# Fitting a minibinder to a Salinivibrio Fis family transcriptional regulator

This site on a Fis family transcriptional regulator from Salinivibrio mixes nonpolar side chains, charges of both signs and exposed backbone where a helix runs beside a strand. The chemical problem was to cover the nonpolar surface without depriving the polar groups of partners. All structures and outcomes here were computed, and none was confirmed by experiment.

Target sequence: MRKTDKKYDKAIREALTDVCELTMEKVEGFEWLTHEVNYQRFPQSLTVRLMFKDRQTLASFEQSDDYQPALDDMQSRLAAAGVTLKNITRHVQLGTL

Starting minibinder, 92 residues: ESIKAKVRRAIRLAITQAKMFIRSMEQFLEQGEDLDEEDIKDLKKEKKEGKKFLKKFEKFLKKDEKLNEDEEIKELLKEFNEPRNEFLKFIN

Co-folded model of the target and the binder:
Amino acid sequence: MRKTDKKYDKAIREALTDVCELTMEKVEGFEWLTHEVNYQRFPQSLTVRLMFKDRQTLASFEQSDDYQPALDDMQSRLAAAGVTLKNITRHVQLGTL
Amino acid sequence: ESIKAKVRRAIRLAITQAKMFIRSMEQFLEQGEDLDEEDIKDLKKEKKEGKKFLKKFEKFLKKDEKLNEDEEIKELLKEFNEPRNEFLKFIN
Repeated sequence: MRKTDKKYDKAIREALTDVCELTMEKVEGFEWLTHEVNYQRFPQSLTVRLMFKDRQTLASFEQSDDYQPALDDMQSRLAAAGVTLKNITRHVQLGTL
Repeated sequence: ESIKAKVRRAIRLAITQAKMFIRSMEQFLEQGEDLDEEDIKDLKKEKKEGKKFLKKFEKFLKKDEKLNEDEEIKELLKEFNEPRNEFLKFIN
């Protein structure tokens, strides 16, 4: 694991904090997020898990017009942090508390 | 925006930051990386800041009995505090 991997991890956490704030403002039932990275498969292994209050609010978000813009915003913020992901959908999981 | 909504948002953001920080440290250890001096400094800082955050909110909530007794707020503070404390104890 390289020194630059820890720098990327910090930049990712900062970008995802901004994603979290925006998502809390716009998405009912969203609670918090977590991330995982295997730095030997970076950035393909990056996974962000969005946590929802219950299954109903999760499903509502996933089917809403807010879903794709939220993923696009995450992709854009990660790119600004130096993390370019071709298919953001492969990197996002939804879960419940 | 109501005071409960503001408090709820602040705690949820703190939960996110704490969970991501803990997950990063766990992944560094899992991937064969020893925690270096900077990592230990960051852990000590997180311990202090988490305690300050809890104290600040406990003092604030004491002034508003309705919020202080709110089960949702209590559960959120528990969700912030318990996983964080378990991780900090584990690595010490």

The binder's first helix lay along the site. A script chose each set of changes and applied it to the working design, the best so far, which also served as the comparison.

## Design 1: R9Y, Q17N, S24K, D39Y

Together, R9Y, Q17N, S24K and D39Y produced a large predicted loss. Binder Arg9 and Gln17 had rested on target Met24 and Thr17, while binder Asp39 paired with target Lys6. Binder Ser24 had hydrogen-bonded to target Asp9, Arg13 and His35. Lysine may have disrupted that network, but the variant could not be placed reliably.

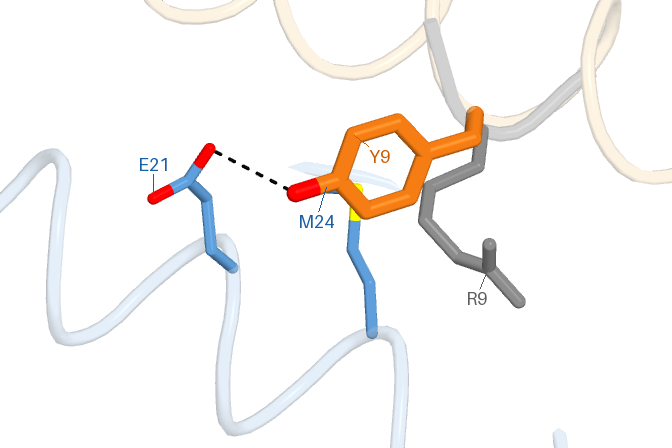
R9Y near target Glu21 and Met24, with the old side chain gray, the new one orange and target residues blue. In every panel, a dashed line is a polar contact in that particular model; some don't hold up in repeat predictions, and the text doesn't count them.

## Design 2: R12K, L13N, M20T, S24H

With R12K, L13N, M20T and S24H, predicted binding was much weaker. Binder Leu13 and Met20 had covered the target helix around Cys20 and Leu16, and binder Arg12 had paired with target Glu31. No dependable arrangement emerged, so the loss of nonpolar cover was only a plausible cause.

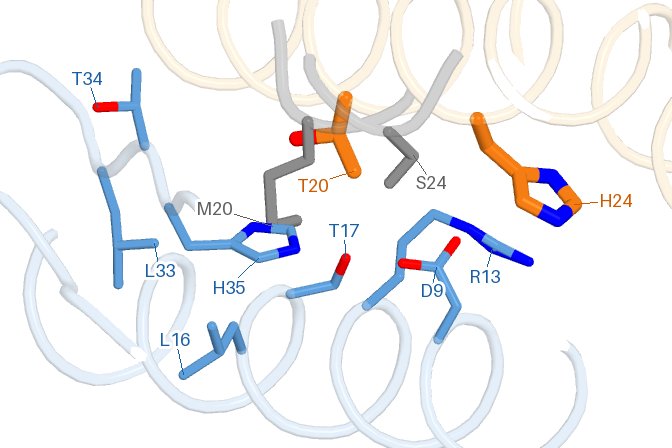
M20T and S24H near target Asp9, Arg13, Leu16 and His35.

## Design 3: M20W, R23H

M20W and R23H were computed to be strongly unfavorable. Binder Trp20 reached the same residues as methionine, but His23 lost arginine's salt bridge to target Glu36. The binder shifted, and its Leu13 and Thr16 left target Cys20, perhaps to accommodate the bulky indole.

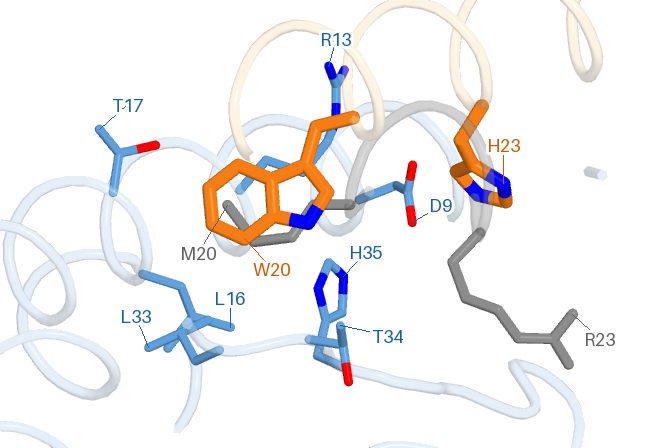
M20W and R23H beside target Asp9, Arg13, Leu16 and Leu33.

## Design 4: L13R, F28N

L13R and F28N made the modelled interaction much weaker. Binder Arg13 formed salt bridges with target Asp18 and Glu21 but gave up Cys20. Binder Phe28 had covered target Met1, Lys6 and Asp9, whereas asparagine reached only Met1. The new ion pairs apparently could not replace the lost packing.

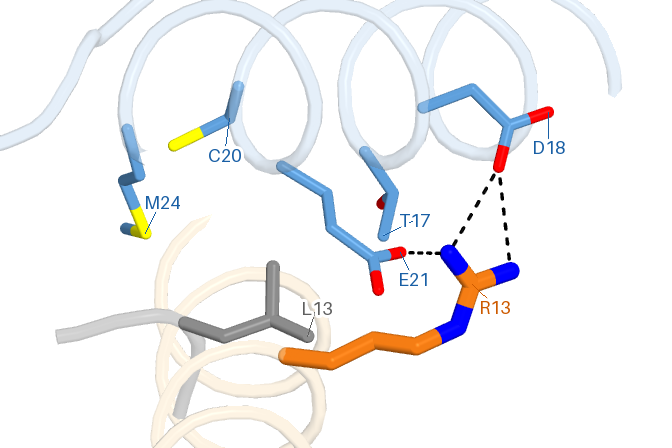
L13R among target Thr17, Asp18, Cys20 and Glu21.

## Design 5: R8K, L13N, F28G, E33V

R8K, L13N, F28G and E33V were predicted to be very harmful. Binder Lys8 lost the bridge to target Glu31, and binder Asn13 retained only target Glu21. Binder Gly28 merely grazed target Met1, which the binder loop still contacted through Val33. Removing two large nonpolar side chains probably contributed.

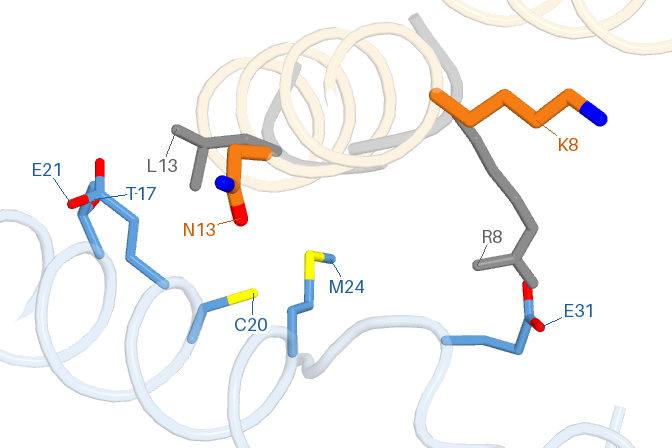
L13N and R8K with target Cys20, Glu21 and Glu31.

## Design 6: A5K, K19R

Together, A5K and K19R produced a large predicted gain. Binder Arg19 kept lysine's contact with target Trp32 and extended along the strand to Thr34, while binder position 5 had no stable partner before or after. Elsewhere, binder Asp42 paired with target Lys6, and the salt bridges to target Glu31 disappeared. Arginine's broad, flat end may have suited the strand surface, although neither change was tested alone. Both entered the working design.

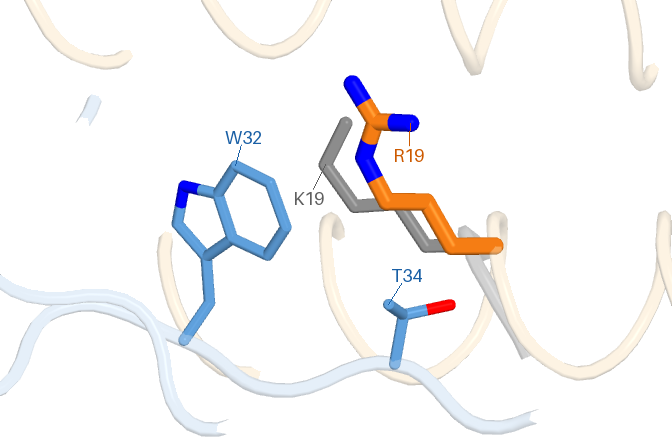
K19R beside target Trp32 and Thr34.

## Design 7: S24P, E46D

After S24P and E46D, the modelled interaction got much weaker. Binder Pro24 lost serine's hydrogen bond to target Asp9 and may have strained the first helix. On the binder's second helix, Asp46 seemed too short to keep glutamate's salt bridge to target Arg13.

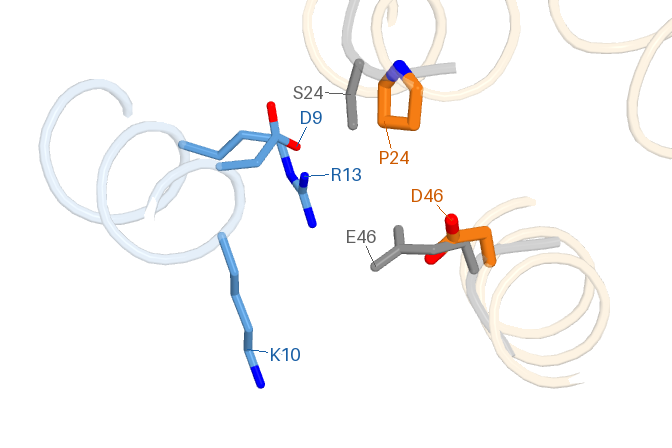
S24P and E46D near target Asp9, Lys10 and Arg13.

## Design 8: R9K, M20W

R9K with M20W gave a large predicted loss. Binder Lys9 added a hydrogen bond to the backbone of target Met24, and binder Trp20 added contact with target Thr17. However, the binder moved, and its Arg12 lost hydrogen bonds to the target backbone at Phe30 and Glu31. Both tryptophan variants had now shifted, suggesting that the ring was too large.

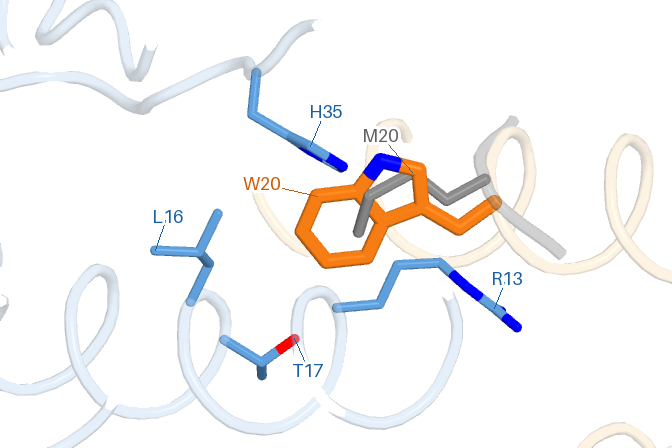
M20W with target Arg13, Leu16, Thr17 and His35, the old binder overlaid on the new pose.

## Design 9: S24E, E72R

S24E and E72R were predicted to be harmless but brought no clear gain, and were not kept. Binder Glu24 traded serine's hydrogen bond to target Asp9 for a salt bridge to target Arg13. Repulsion from that same aspartate may have offset the attraction. Binder position 72, on the third helix, lost a marginal contact with target Lys53.

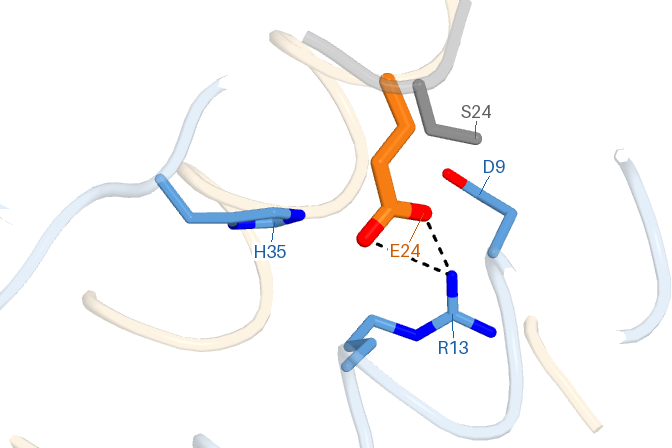
S24E among target Asp9, Arg13 and His35.

## Design 10: R9N, R12M, M20L, R23A

The combination of R9N, R12M, M20L and R23A was computed to be strongly unfavorable. Binder Leu20 added contacts with target Leu33 and Thr34. However, binder Asn9, Met12 and Ala23 only brushed target Met24, Glu31 and His35, where the arginines had packed. Shortening all three at once may have loosened the helix's seating.

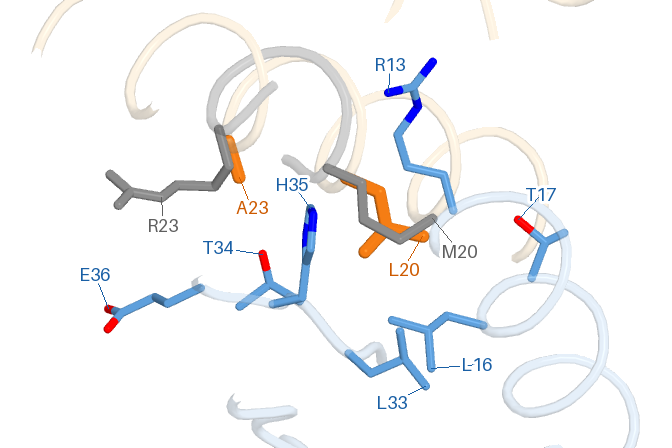
M20L and R23A near target Leu16, Leu33, His35 and Glu36.

## Design 11: L13I, M20S, S24R, Q27W

With L13I, M20S, S24R and Q27W, predicted binding became far weaker. The complex was too uncertain to assign new contacts. Serine probably could not replace binder Met20 against target Leu16, and binder Arg24 risked repelling target Arg13. Binder Gln27's hydrogen bond to the backbone of target Val37 was also at stake.

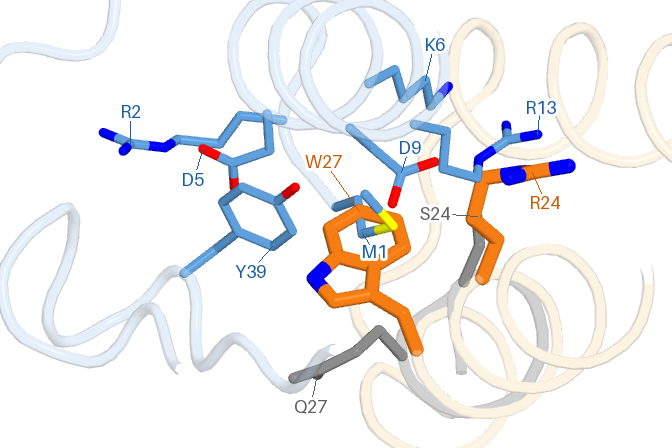
Q27W and S24R near target Met1, Asp9 and Arg13, the variant overlaid on the earlier design's pose.

## Design 12: R12M, E38R

R12M and E38R left predicted binding about the same and were not adopted. Binder Met12 lost arginine's hydrogen bonds to the target backbone but lay against target Met24, Phe30 and Glu31, suggesting that packing could substitute. On the binder's second helix, Arg38 approached the like-charged target Lys3 without an evident net cost.

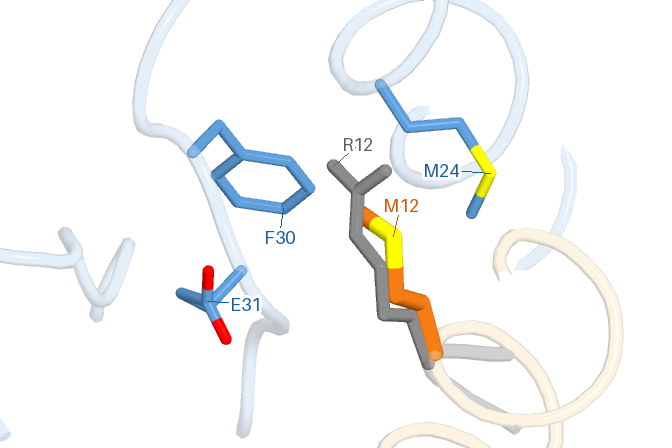
R12M beside target Met24, Phe30 and Glu31.

## Design 13: R12L, L13D

R12L and L13D were predicted to be very harmful. Binder Leu12 retained only target Met24. Binder Asp13 lost leucine's contacts with target Cys20 and Met24 and placed a negative charge beside target Glu21. Repulsion and reduced nonpolar cover could explain why the binder shifted.

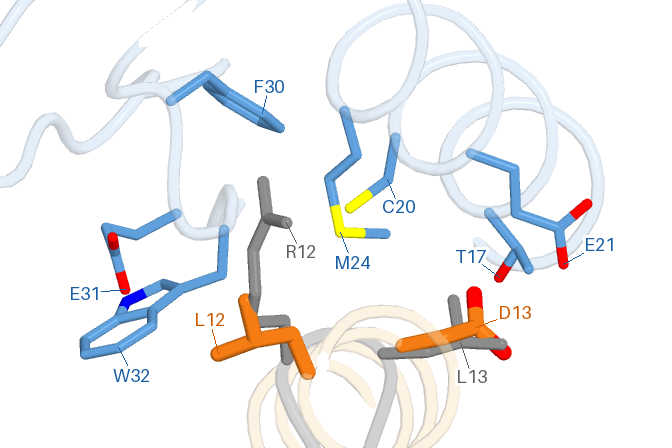
L13D and R12L with target Cys20, Glu21, Met24 and Glu31.

## Design 14: I15A, M20L, Q27N, E79D

I15A, M20L, Q27N and E79D weakened the modelled interaction greatly. Binder Leu20 again reached the target strand, but binder Asn27 lost the hydrogen bond to target Val37. Binder Ile15 had leaned on target Trp32 and binder Glu79 had hydrogen-bonded to it; their shorter replacements did neither. Uncovering that ring may have been costly.

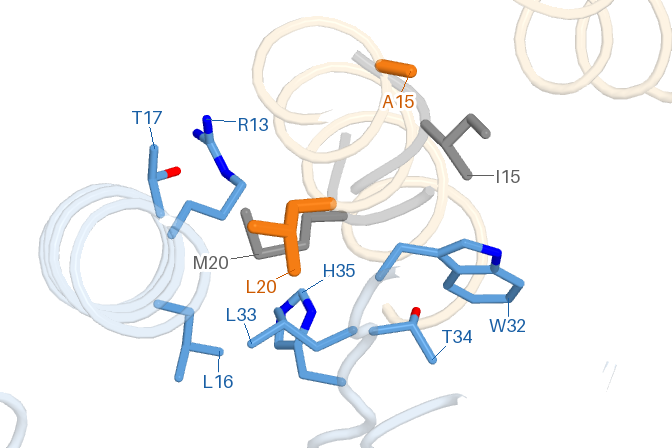
M20L and I15A near target Leu16, Trp32, Leu33 and Thr34.

## Design 15: R9N, R12M, M20L, Q27N

R9N, R12M, M20L and Q27N were predicted to be helpful, and all four entered the working design. Binder Leu20 kept target Arg13, Leu16 and His35 and added Leu33 and Thr34, spanning helix and strand. Binder Asn9 and Met12 rested on target Met24 and Glu31 respectively, while binder Asn27 made only glancing contacts. As the binder shifted, its Arg8 regained target Glu31, and its Leu13 and Gln17 reached target Thr17.

This sequence differed from design 10 only in having Arg23 and Asn27, so the value of the three shared changes appeared to depend on one or both of those binder positions.

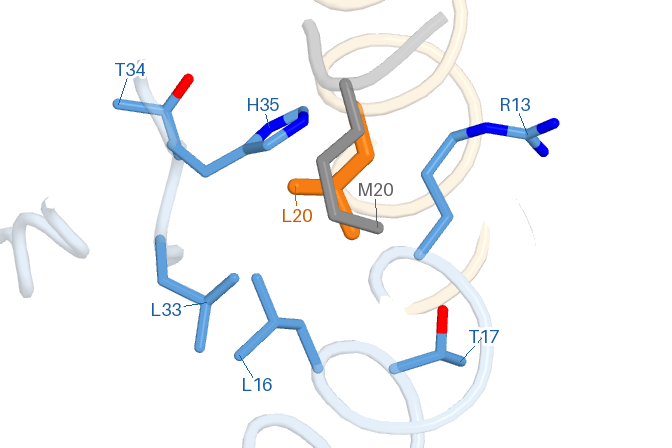
M20L among target Arg13, Leu16, Leu33, Thr34 and His35.

## Design 16: R8K, M12F, L13M, F21I

R8K, M12F, L13M and F21I brought a large predicted loss. Binder Phe12 gained target Met24 and Trp32, and binder position 21 stayed peripheral. However, binder Lys8 lost target Glu31, binder Met13 lost target Thr17, and binder Leu20 left target Leu33 and Thr34. The added aromatic packing may have come at the expense of the central fit.

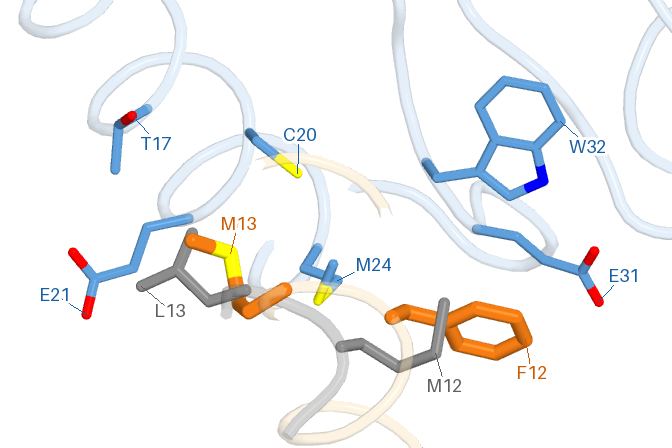
L13M and M12F near target Thr17, Cys20, Met24 and Trp32.

## Design 17: R23A, M25R

R23A and M25R were computed to be roughly neutral, and the working design stayed as it was. Binder Ala23 gave up the salt bridge to target Glu36. Binder Arg25, at a previously unengaged position, formed one with target Asp9, though close to the positive target Arg13. One ion pair may have compensated for the other.

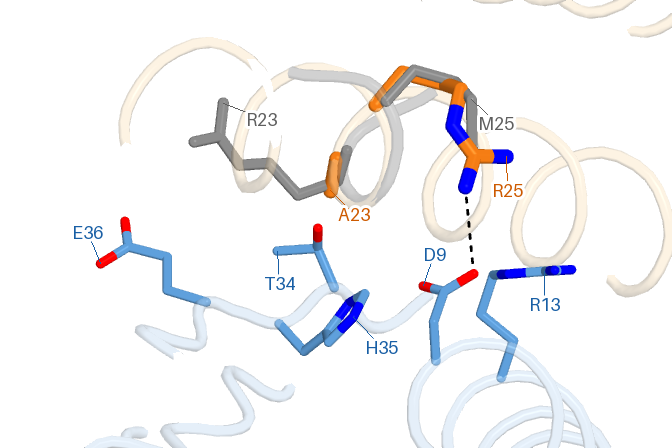
R23A and M25R with target Asp9, Arg13, His35 and Glu36.

## Design 18: N9V, N27K

With N9V and N27K, predicted binding was weaker. Binder Lys27 gained a hydrogen bond to the backbone of target Val37, while binder Val9 scarcely reached target Met24. The binder also moved, separating its Arg8, Leu13 and Leu20 from target Glu31, Thr17 and Leu33 respectively. Those losses may have outweighed the new contacts.

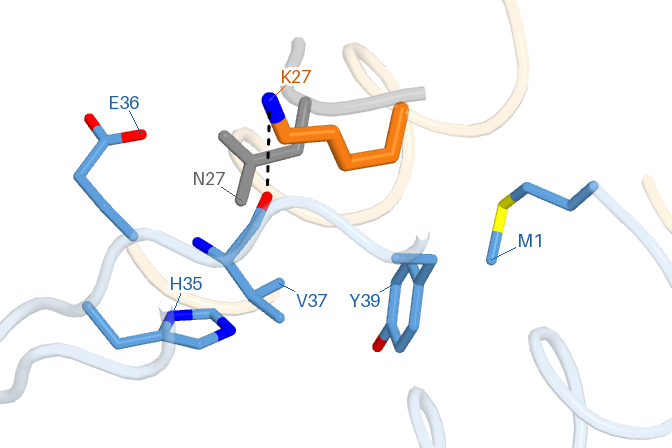
N27K near target His35, Glu36 and Val37.

## The resulting binder and what the target favors

Design 15 was the best overall, with predicted binding far stronger than at the start and a confidently modelled interface. It carried A5K, R9N, R12M, K19R, M20L and Q27N.

Final sequence: ESIKKKVRNAIMLAITQARLFIRSMENFLEQGEDLDEEDIKDLKKEKKEGKKFLKKFEKFLKKDEKLNEDEEIKELLKEFNEPRNEFLKFIN

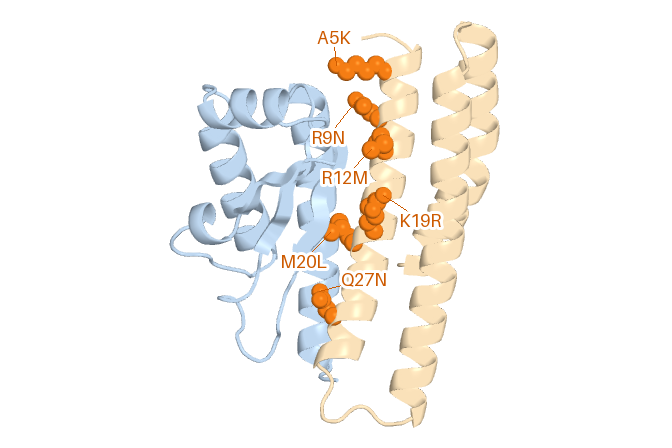
The whole final complex, with the target pale blue, the binder pale orange and side chains that differ from the start as orange spheres.

Changes always came in groups, so preferences at single positions remain inferences. The predictions favored one helix with nonpolar anchors: binder Leu13 against target Thr17, Cys20 and Met24, leucine or methionine at binder position 20 between the target's helix and strand, and binder Phe28 over target Met1, Lys6 and Tyr39.

Around those anchors, they favored long or hydrogen-bonding side chains: binder Arg19 over target Trp32, binder Arg8 and Arg23 opposite target Glu31 and Glu36, and binder Gln31 at the backbone of target Val37 and Tyr39. Neither salt bridge appeared indispensable. A small, polar binder Ser24 suited target Asp9, Arg13 and His35, although glutamate was tolerated. Binder position 12 accepted arginine or methionine.

The predictions disfavored sets that replaced binder Leu13, shrank Phe28, put tryptophan or a small polar residue at position 20, or put proline, histidine, lysine or arginine at position 24. New salt bridges and hydrogen bonds did not reliably strengthen predicted binding when packing was lost alongside them.